A nanobody against a secretion system sorting domain

The surface this nanobody covered was a patch of beta strands and neighboring loops, with aromatic, aliphatic and charged side chains. It belonged to a secretion system C-terminal sorting domain-containing protein from unclassified Bacteroidota.

The target sequence: MDQELDPGTHRFRLQQKDLDGSTSLSGVETVDVGLDEAVRLSTPAPNPTTGTATLEFGVKTSTEVTVSVYNVLGQRVQTLYQGTPQADQVRDVTVDASSLPSGVYFVRMKADGQTATQRLTVVR

The starting nanobody: EVQLVESGGGLVQPGGSLRLSCAASGGTISSDVMGWFRQAPGKEREFVAAIDVQYGVAAYADSVKGRFTISADNSKNTAYLQMNSLKPEDTAVYYCAKISDDGKIDWGQGTLVTVSS

A model of the two together, with the target as the first chain:
């Protein structure tokens, strides 16, 4: 038996979704096509991390962007990206947490006078 | 609007202990970073300790590591700083801070700790 997915619950699902139900893990399925905000920086995944964590970022207008990691003292401990990305393109950056002591860090994106910040927790 | 109220400061002899508390209201601390900073006379405010309350992961300044312990109790919406083996150089006004995911900091009013023989 199969609850089609009662229109409500499963709507239409591709099948790699194609599995019934499930909101889960694929927050990706609420995909935004293009950017609604002038700057966007996703939450890190995984968070907490023991090794690496990935964030996505993008800008609505091509401008110089820097994405860096700071510790709680405000010191920059890694630079993840510096460049001028194409507008409306989502790009990934990766934090190498294997070199960071356990603790709390902030990933900050700066683009043309605007900033976005996300917290990253490193555990070991 | 979050409000932070510190308590527990006072005069203590070198080698002694104090426990500072930071009670938060107007918002929960459960998904935030809570921290303690201090400012000694004539010096800039400096980092002491922070804890990611959700995961229980703490970080400390080198000068206090091994002597101070930060913790949080979500049921009381309160962060704590247990300070042991106090030294005269720990004398300062201690400030609680709530650090949001976007890096915004809400500060408490401060509580004075004096370590003097």
């Amino acid at each position: 038996m199969d609850q089609e997915l009662d229109p409500g619950t499963h709507r239409f699902r591709l099948q790699q979704k194609d599995l019934d139900g499930s909101t889960s893990l694929s927050g990706v399925e609420t995909v935004d096509v293009g950017l609604d905000e002038a700057v966007r920086l996703s939450t890190p995944a995984p968070n907490p991390t023991t090794g690496t964590a990935t964030l996505e970022f993008g800008v609505k207008t091509s401008t110089e962007v820097t994405v860096s990691v700071y510790n709680v003292l405000g010191q920059r401990v890694q630079t993840l990206y510096q460049g001028t990305p194409q507008a409306d393109q989502v790009r990934d950056v990766t934090v190498d947490a294997s070199s960071l002591p356990s603790g709390v860090y902030f990933v900050r994106m700066k683009a043309d006078g605007q900033t976005a910040t996300q917290r990253l927790t490193v555990v070991r | 609007e979050v409000q932070l109220v510190e308590s527990g400061g006072g005069l203590v002899q070198p080698g002694g202990s104090l426990r500072l508390s930071c009670a938060a209201s107007g918002g929960t601390i459960s998904s935030d970073v809570m921290g303690w900073f201090r400012q000694a006379p004539g010096k800039e405010r400096e980092f002491v300790a922070a804890i990611d309350v959700q995961y229980g992961v703490a970080a400390y300044a080198d000068s206090v590591k091994g002597r101070f312990t930060i913790s949080a109790d979500n049921s009381k919406n309160t962060a704590y700083l247990q300070m042991n083996s106090l030294k005269p150089e720990d004398t300062a006004v201690y400030y609680c801070a709530k650090i949001s995911d976007d890096g915004k900091i809400d500060w408490g009013q401060g509580t004075l700790v004096t370590v003097s023989s």

All structures and changes in binding here were computed, and none was measured. Residues are numbered sequentially along each chain, not by an antibody scheme.

We began with Ser31 to Thr and Ser100 to Asp, a pair predicted to be roughly affinity-neutral. Binder position 31, in CDR1, kept its backbone hydrogen bond to target Arg119, and position 100, in CDR3, still only grazed target Phe106. The starting design stayed.

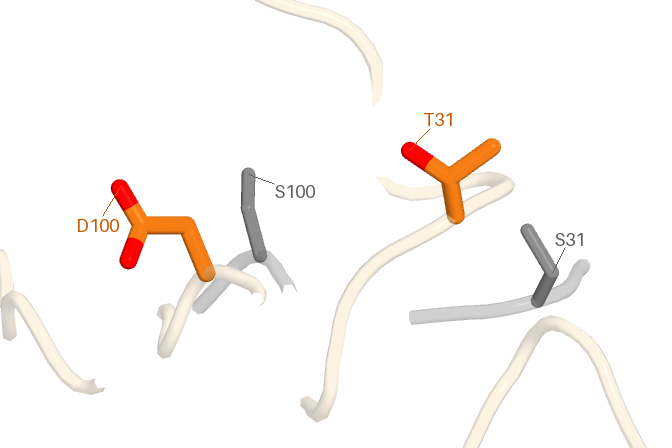
Ser31 to Thr and Ser100 to Asp, with old side chains gray, new ones orange and target residues, wherever drawn, blue. The close-ups each come from a single predicted structure, whose polar contacts are dashed; the text follows the consensus of the predictions, so the two can differ.

With Ser31 to Tyr and Ser100 to Leu, affinity was expected to hold steady. The larger side chains found no new partners and were not kept.

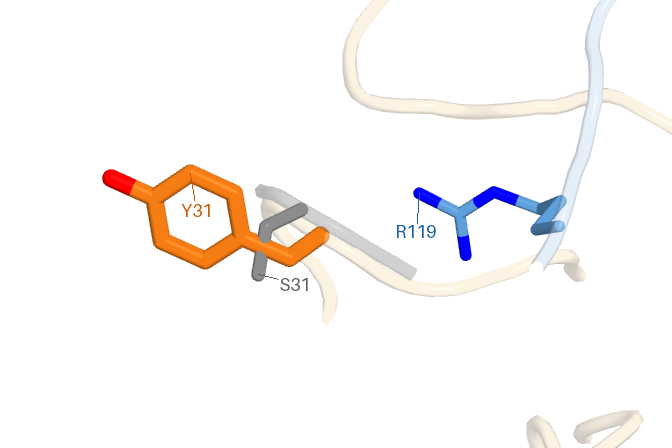
Ser31 to Tyr, with target Arg119.

The variant with Val33 to Arg and Ala59 to Leu was modelled to bind far worse. It could not be placed reliably. Val33, in CDR1, had rested against target Val104 and Arg119, so arginine may have brought crowding and charge repulsion, though the CDR2 leucine could also have been responsible.

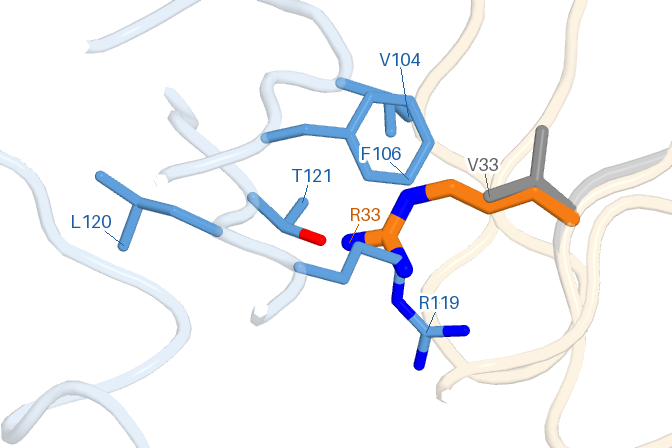
Val33 to Arg, with target Val104, Phe106, Arg119 and Thr121.

Applied to the best design so far, Ser31 to Asp was computed to be about neutral. The bond to target Arg119 persisted, and since it used the binder's backbone, the side chain probably mattered little.

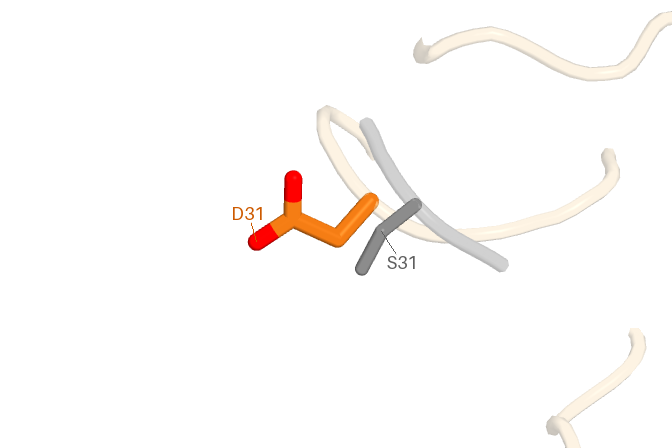
Ser31 to Asp on the binder.

Tyr55 to Asn with Gly103 to Asn was likely neutral for predicted binding. Binder position 55, in CDR2, let go of target Pro48 and Thr121, while Asn103, in CDR3, settled against target Phe106 and Thr117. The binder shifted, and its Asp52 lost a salt bridge to target Arg119. Gains and losses may have cancelled.

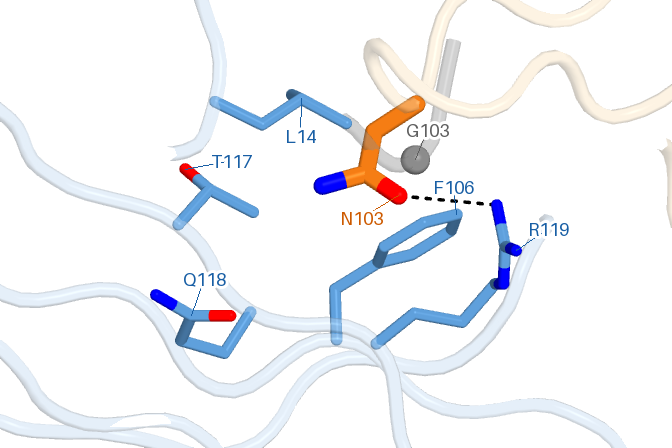
Gly103 to Asn, with target Phe106, Thr117 and Arg119.

For Asp52 to Thr with Ala58 to Tyr, the prediction was reduced affinity. Binder Asp52 had paired with target Arg119 and hydrogen-bonded to target Thr121, whereas Ala58 had hardly reached the target. Lost charge or added bulk in CDR2 might explain this, but no dependable pose emerged to tell us.

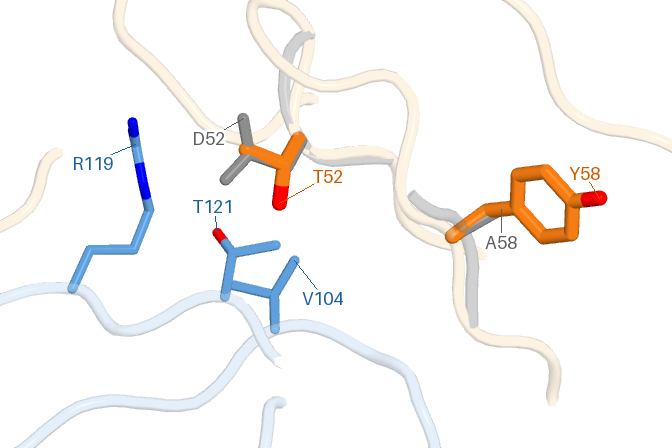
Asp52 to Thr and Ala58 to Tyr, with target Val104, Arg119 and Thr121.

When the binder carried Asp102 to Glu, its predicted affinity scarcely moved. The longer CDR3 acid brushed target Arg108 as well as Thr117, without forming a salt bridge.

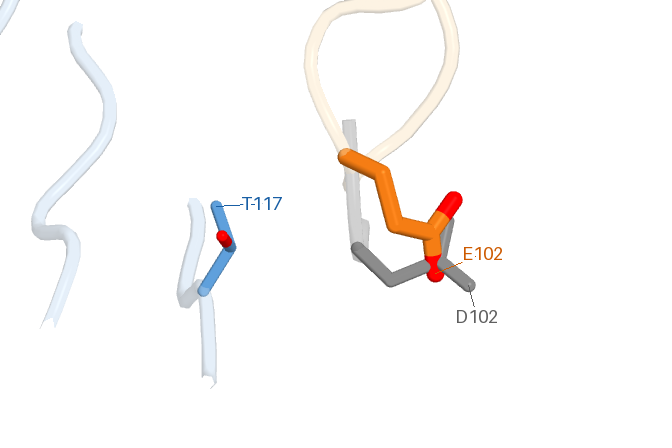
Asp102 to Glu, with target Thr117.

The variant with Tyr55 to Phe and Gly103 to Asn was expected to bind about equally well. Again, binder position 55 lost its contacts while Asn103 met target Phe106, perhaps another even trade. The starting design was still the best so far.

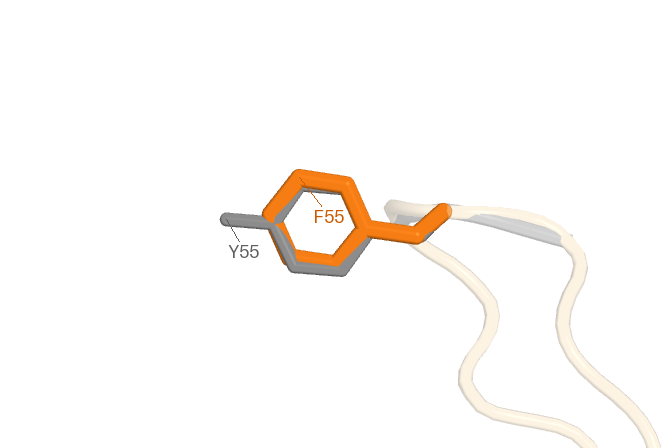
Tyr55 to Phe on the binder.

Applied to that design, Ala59 to Glu strongly favored predicted binding. The CDR2 alanine had only skimmed target Gly103. Glutamate lay against target Val72 and Gly103 and hydrogen-bonded to the backbone of target Val104. Its length apparently supplied both packing and the reach to put an acceptor by that backbone. This mutation was carried forward.

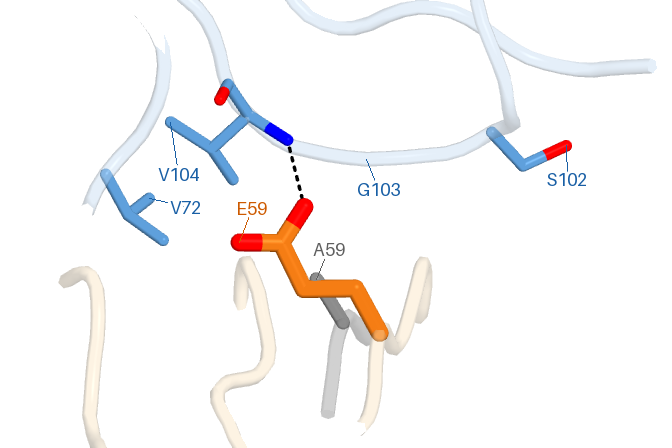
Ala59 to Glu, with target Val72, Gly103 and Val104.

Glu59 to Asp with Ile99 to Val was predicted to be highly detrimental. In a shifted pose, Asp59 still touched target Val72 and Gly103 but lacked the hydrogen bond, while Val99 stayed on target Phe106. Aspartate was probably one carbon too short, although the smaller valine may have contributed.

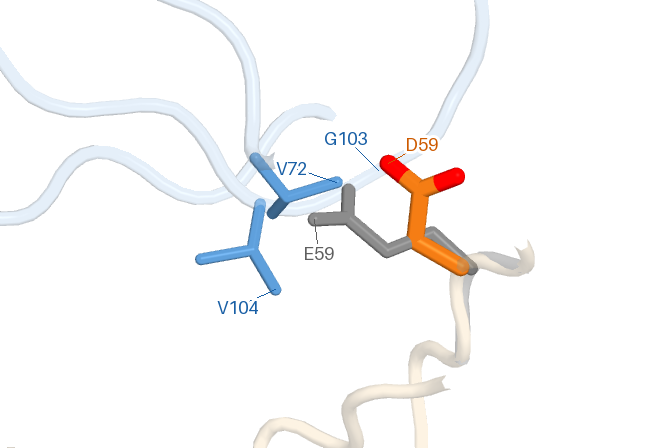
Glu59 to Asp, with target Val72, Gly103 and Val104.

The prediction for Tyr55 to Glu was sharply reduced affinity. The ring had covered target Pro48 and Thr121, and this variant had no trustworthy pose. Since Asn and Phe had been tolerated, albeit alongside another mutation, the trouble may have been a charge beside that uncharged patch.

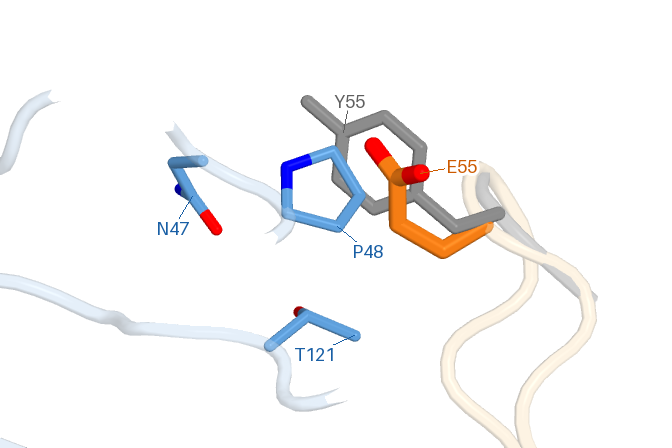
Tyr55 to Glu, with target Asn47, Pro48 and Thr121.

With Tyr55 to Gly and Val57 to Leu, affinity was expected to fall steeply. Binder Val57 had sat against target Ser102, Gly103 and Thr121. Removing a ring and enlarging its neighbor may have spoiled the fit of CDR2, but the pose was too uncertain to say.

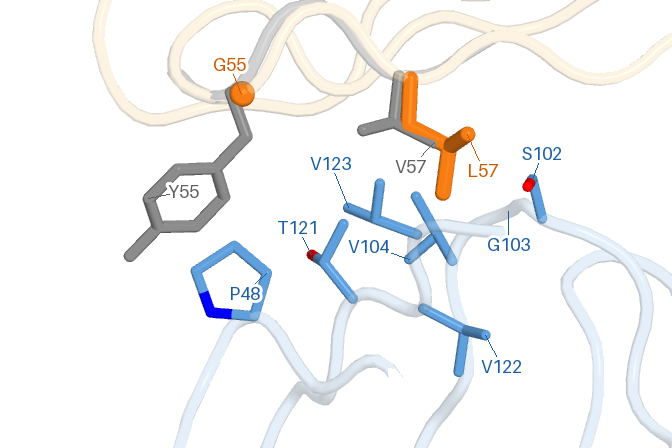
Tyr55 to Gly and Val57 to Leu, with target Pro48, Ser102, Gly103 and Thr121.

The variant with Asp32 to Ser and Gly103 to Leu was modelled to bind better. Binder position 32 remained at the fringe of target Arg119. Where glycine had made no lasting contact, leucine leaned on target Tyr70 and Phe106. Covering those rings plausibly helped, though neither mutation was tested alone. Both were kept.

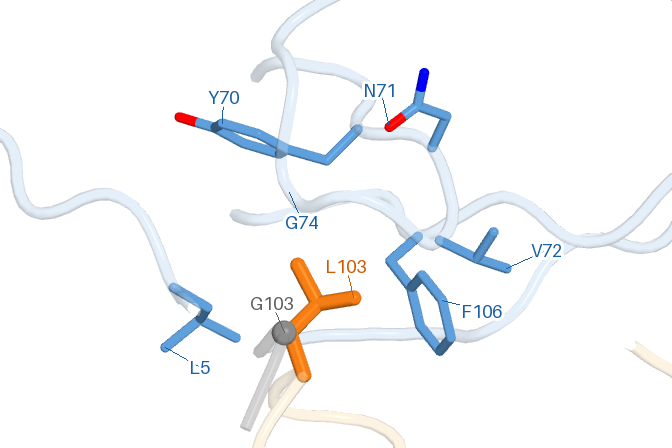
Gly103 to Leu, with target Tyr70, Gly74 and Phe106.

Added to that design, Asp101 to Tyr and Lys104 to Leu disfavored binding in the prediction. The binder moved, and its position 101 traded a salt bridge with target Arg119 for simple packing, perhaps a poor exchange. Its position 104 had no stable partner before or after.

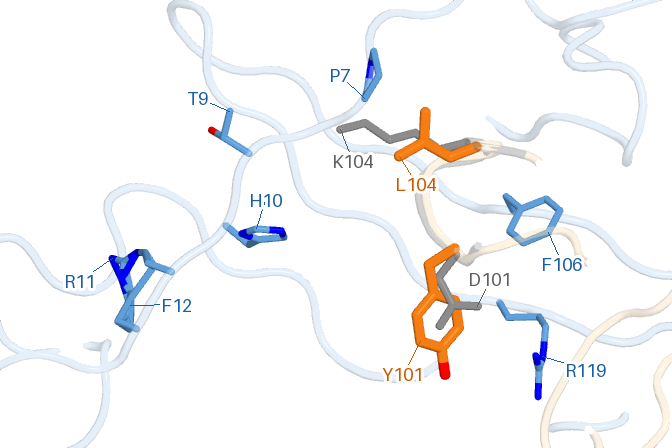
Asp101 to Tyr and Lys104 to Leu, with target Phe106 and Arg119 among the residues drawn.

Val57 to Ile with Glu59 to Val was computed to be very damaging relative to the best design so far. Ile57 gained target Pro48, but Val59 lost target Val72 and the bond to the target's Val104 backbone. A valine side chain cannot hydrogen-bond, so suspicion again fell on that missing bond.

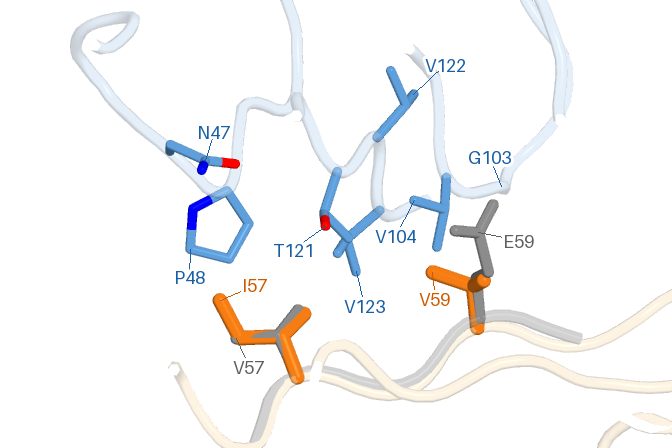
Val57 to Ile and Glu59 to Val, with target Pro48, Gly103, Val104 and Thr121.

Asp102 to Ile with Ile105 to Tyr was predicted to be affinity-enhancing. Where aspartate had merely brushed target Thr117, Ile102 nestled against target Tyr70, Phe106 and Arg108. Binder position 105, previously unengaged, hydrogen-bonded to the backbone of target Val72. As the pose shifted, binder Leu103 left the two rings for target Gly74, and binder Asp101 gave up its salt bridge and rested on target Thr117. The gains apparently outweighed the losses, and both mutations were kept.

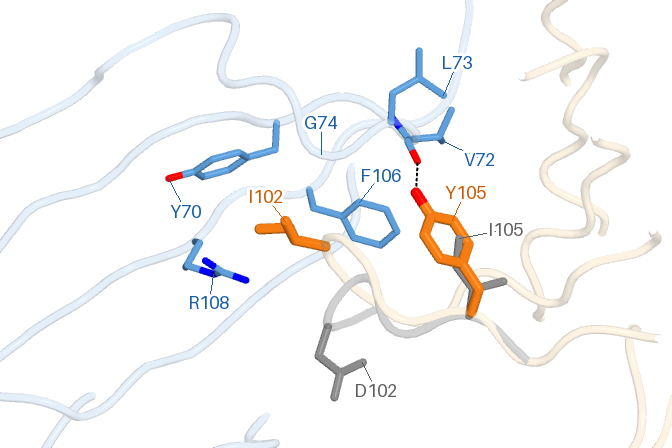
Asp102 to Ile and Ile105 to Tyr, with target Tyr70, Val72, Phe106 and Arg108.

That variant was the best overall: EVQLVESGGGLVQPGGSLRLSCAASGGTISSSVMGWFRQAPGKEREFVAAIDVQYGVAEYADSVKGRFTISADNSKNTAYLQMNSLKPEDTAVYYCAKISDILKYDWGQGTLVTVSS

It carried Asp32 to Ser, Ala59 to Glu, Asp102 to Ile, Gly103 to Leu and Ile105 to Tyr. It was predicted to bind far better than the start, with a confidently modelled interface.

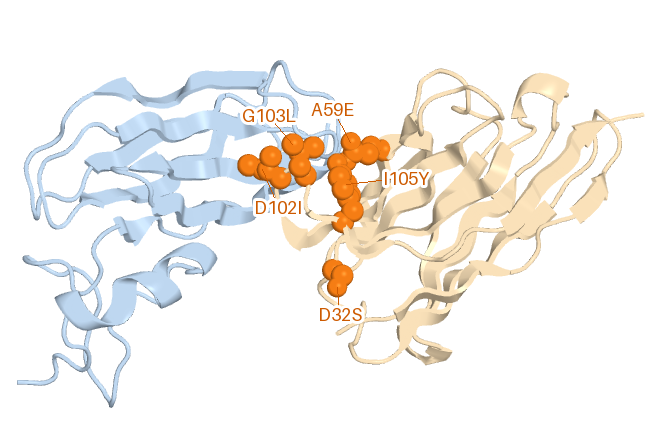
The final complex, with the target pale blue, the binder pale orange and side chains that differ from the start as orange spheres.

So what did this target want? Most clearly, the predictions favored glutamate at binder position 59, long enough to bond to the target's Val104 backbone. They also favored an aliphatic CDR3 side chain, at 102 or 103, over target Tyr70 and Phe106, and a tyrosine at 105 reaching the target's Val72 backbone, though these came only in paired mutations.

Around them, the favored binder kept Asp52 paired with target Arg119, Val33 on target Val104, Tyr55 and Val57 around target Thr121, and Ile99 on target Phe106. Its framework Phe37 and Phe47 covered target Leu73, while positions 31 and 100 tolerated everything tried.

The predictions argued against an acid at binder position 55 and, from paired mutations, against swapping Glu59 for a shorter residue, putting arginine at 33, glycine at 55 or tyrosine at 101, or replacing Asp52.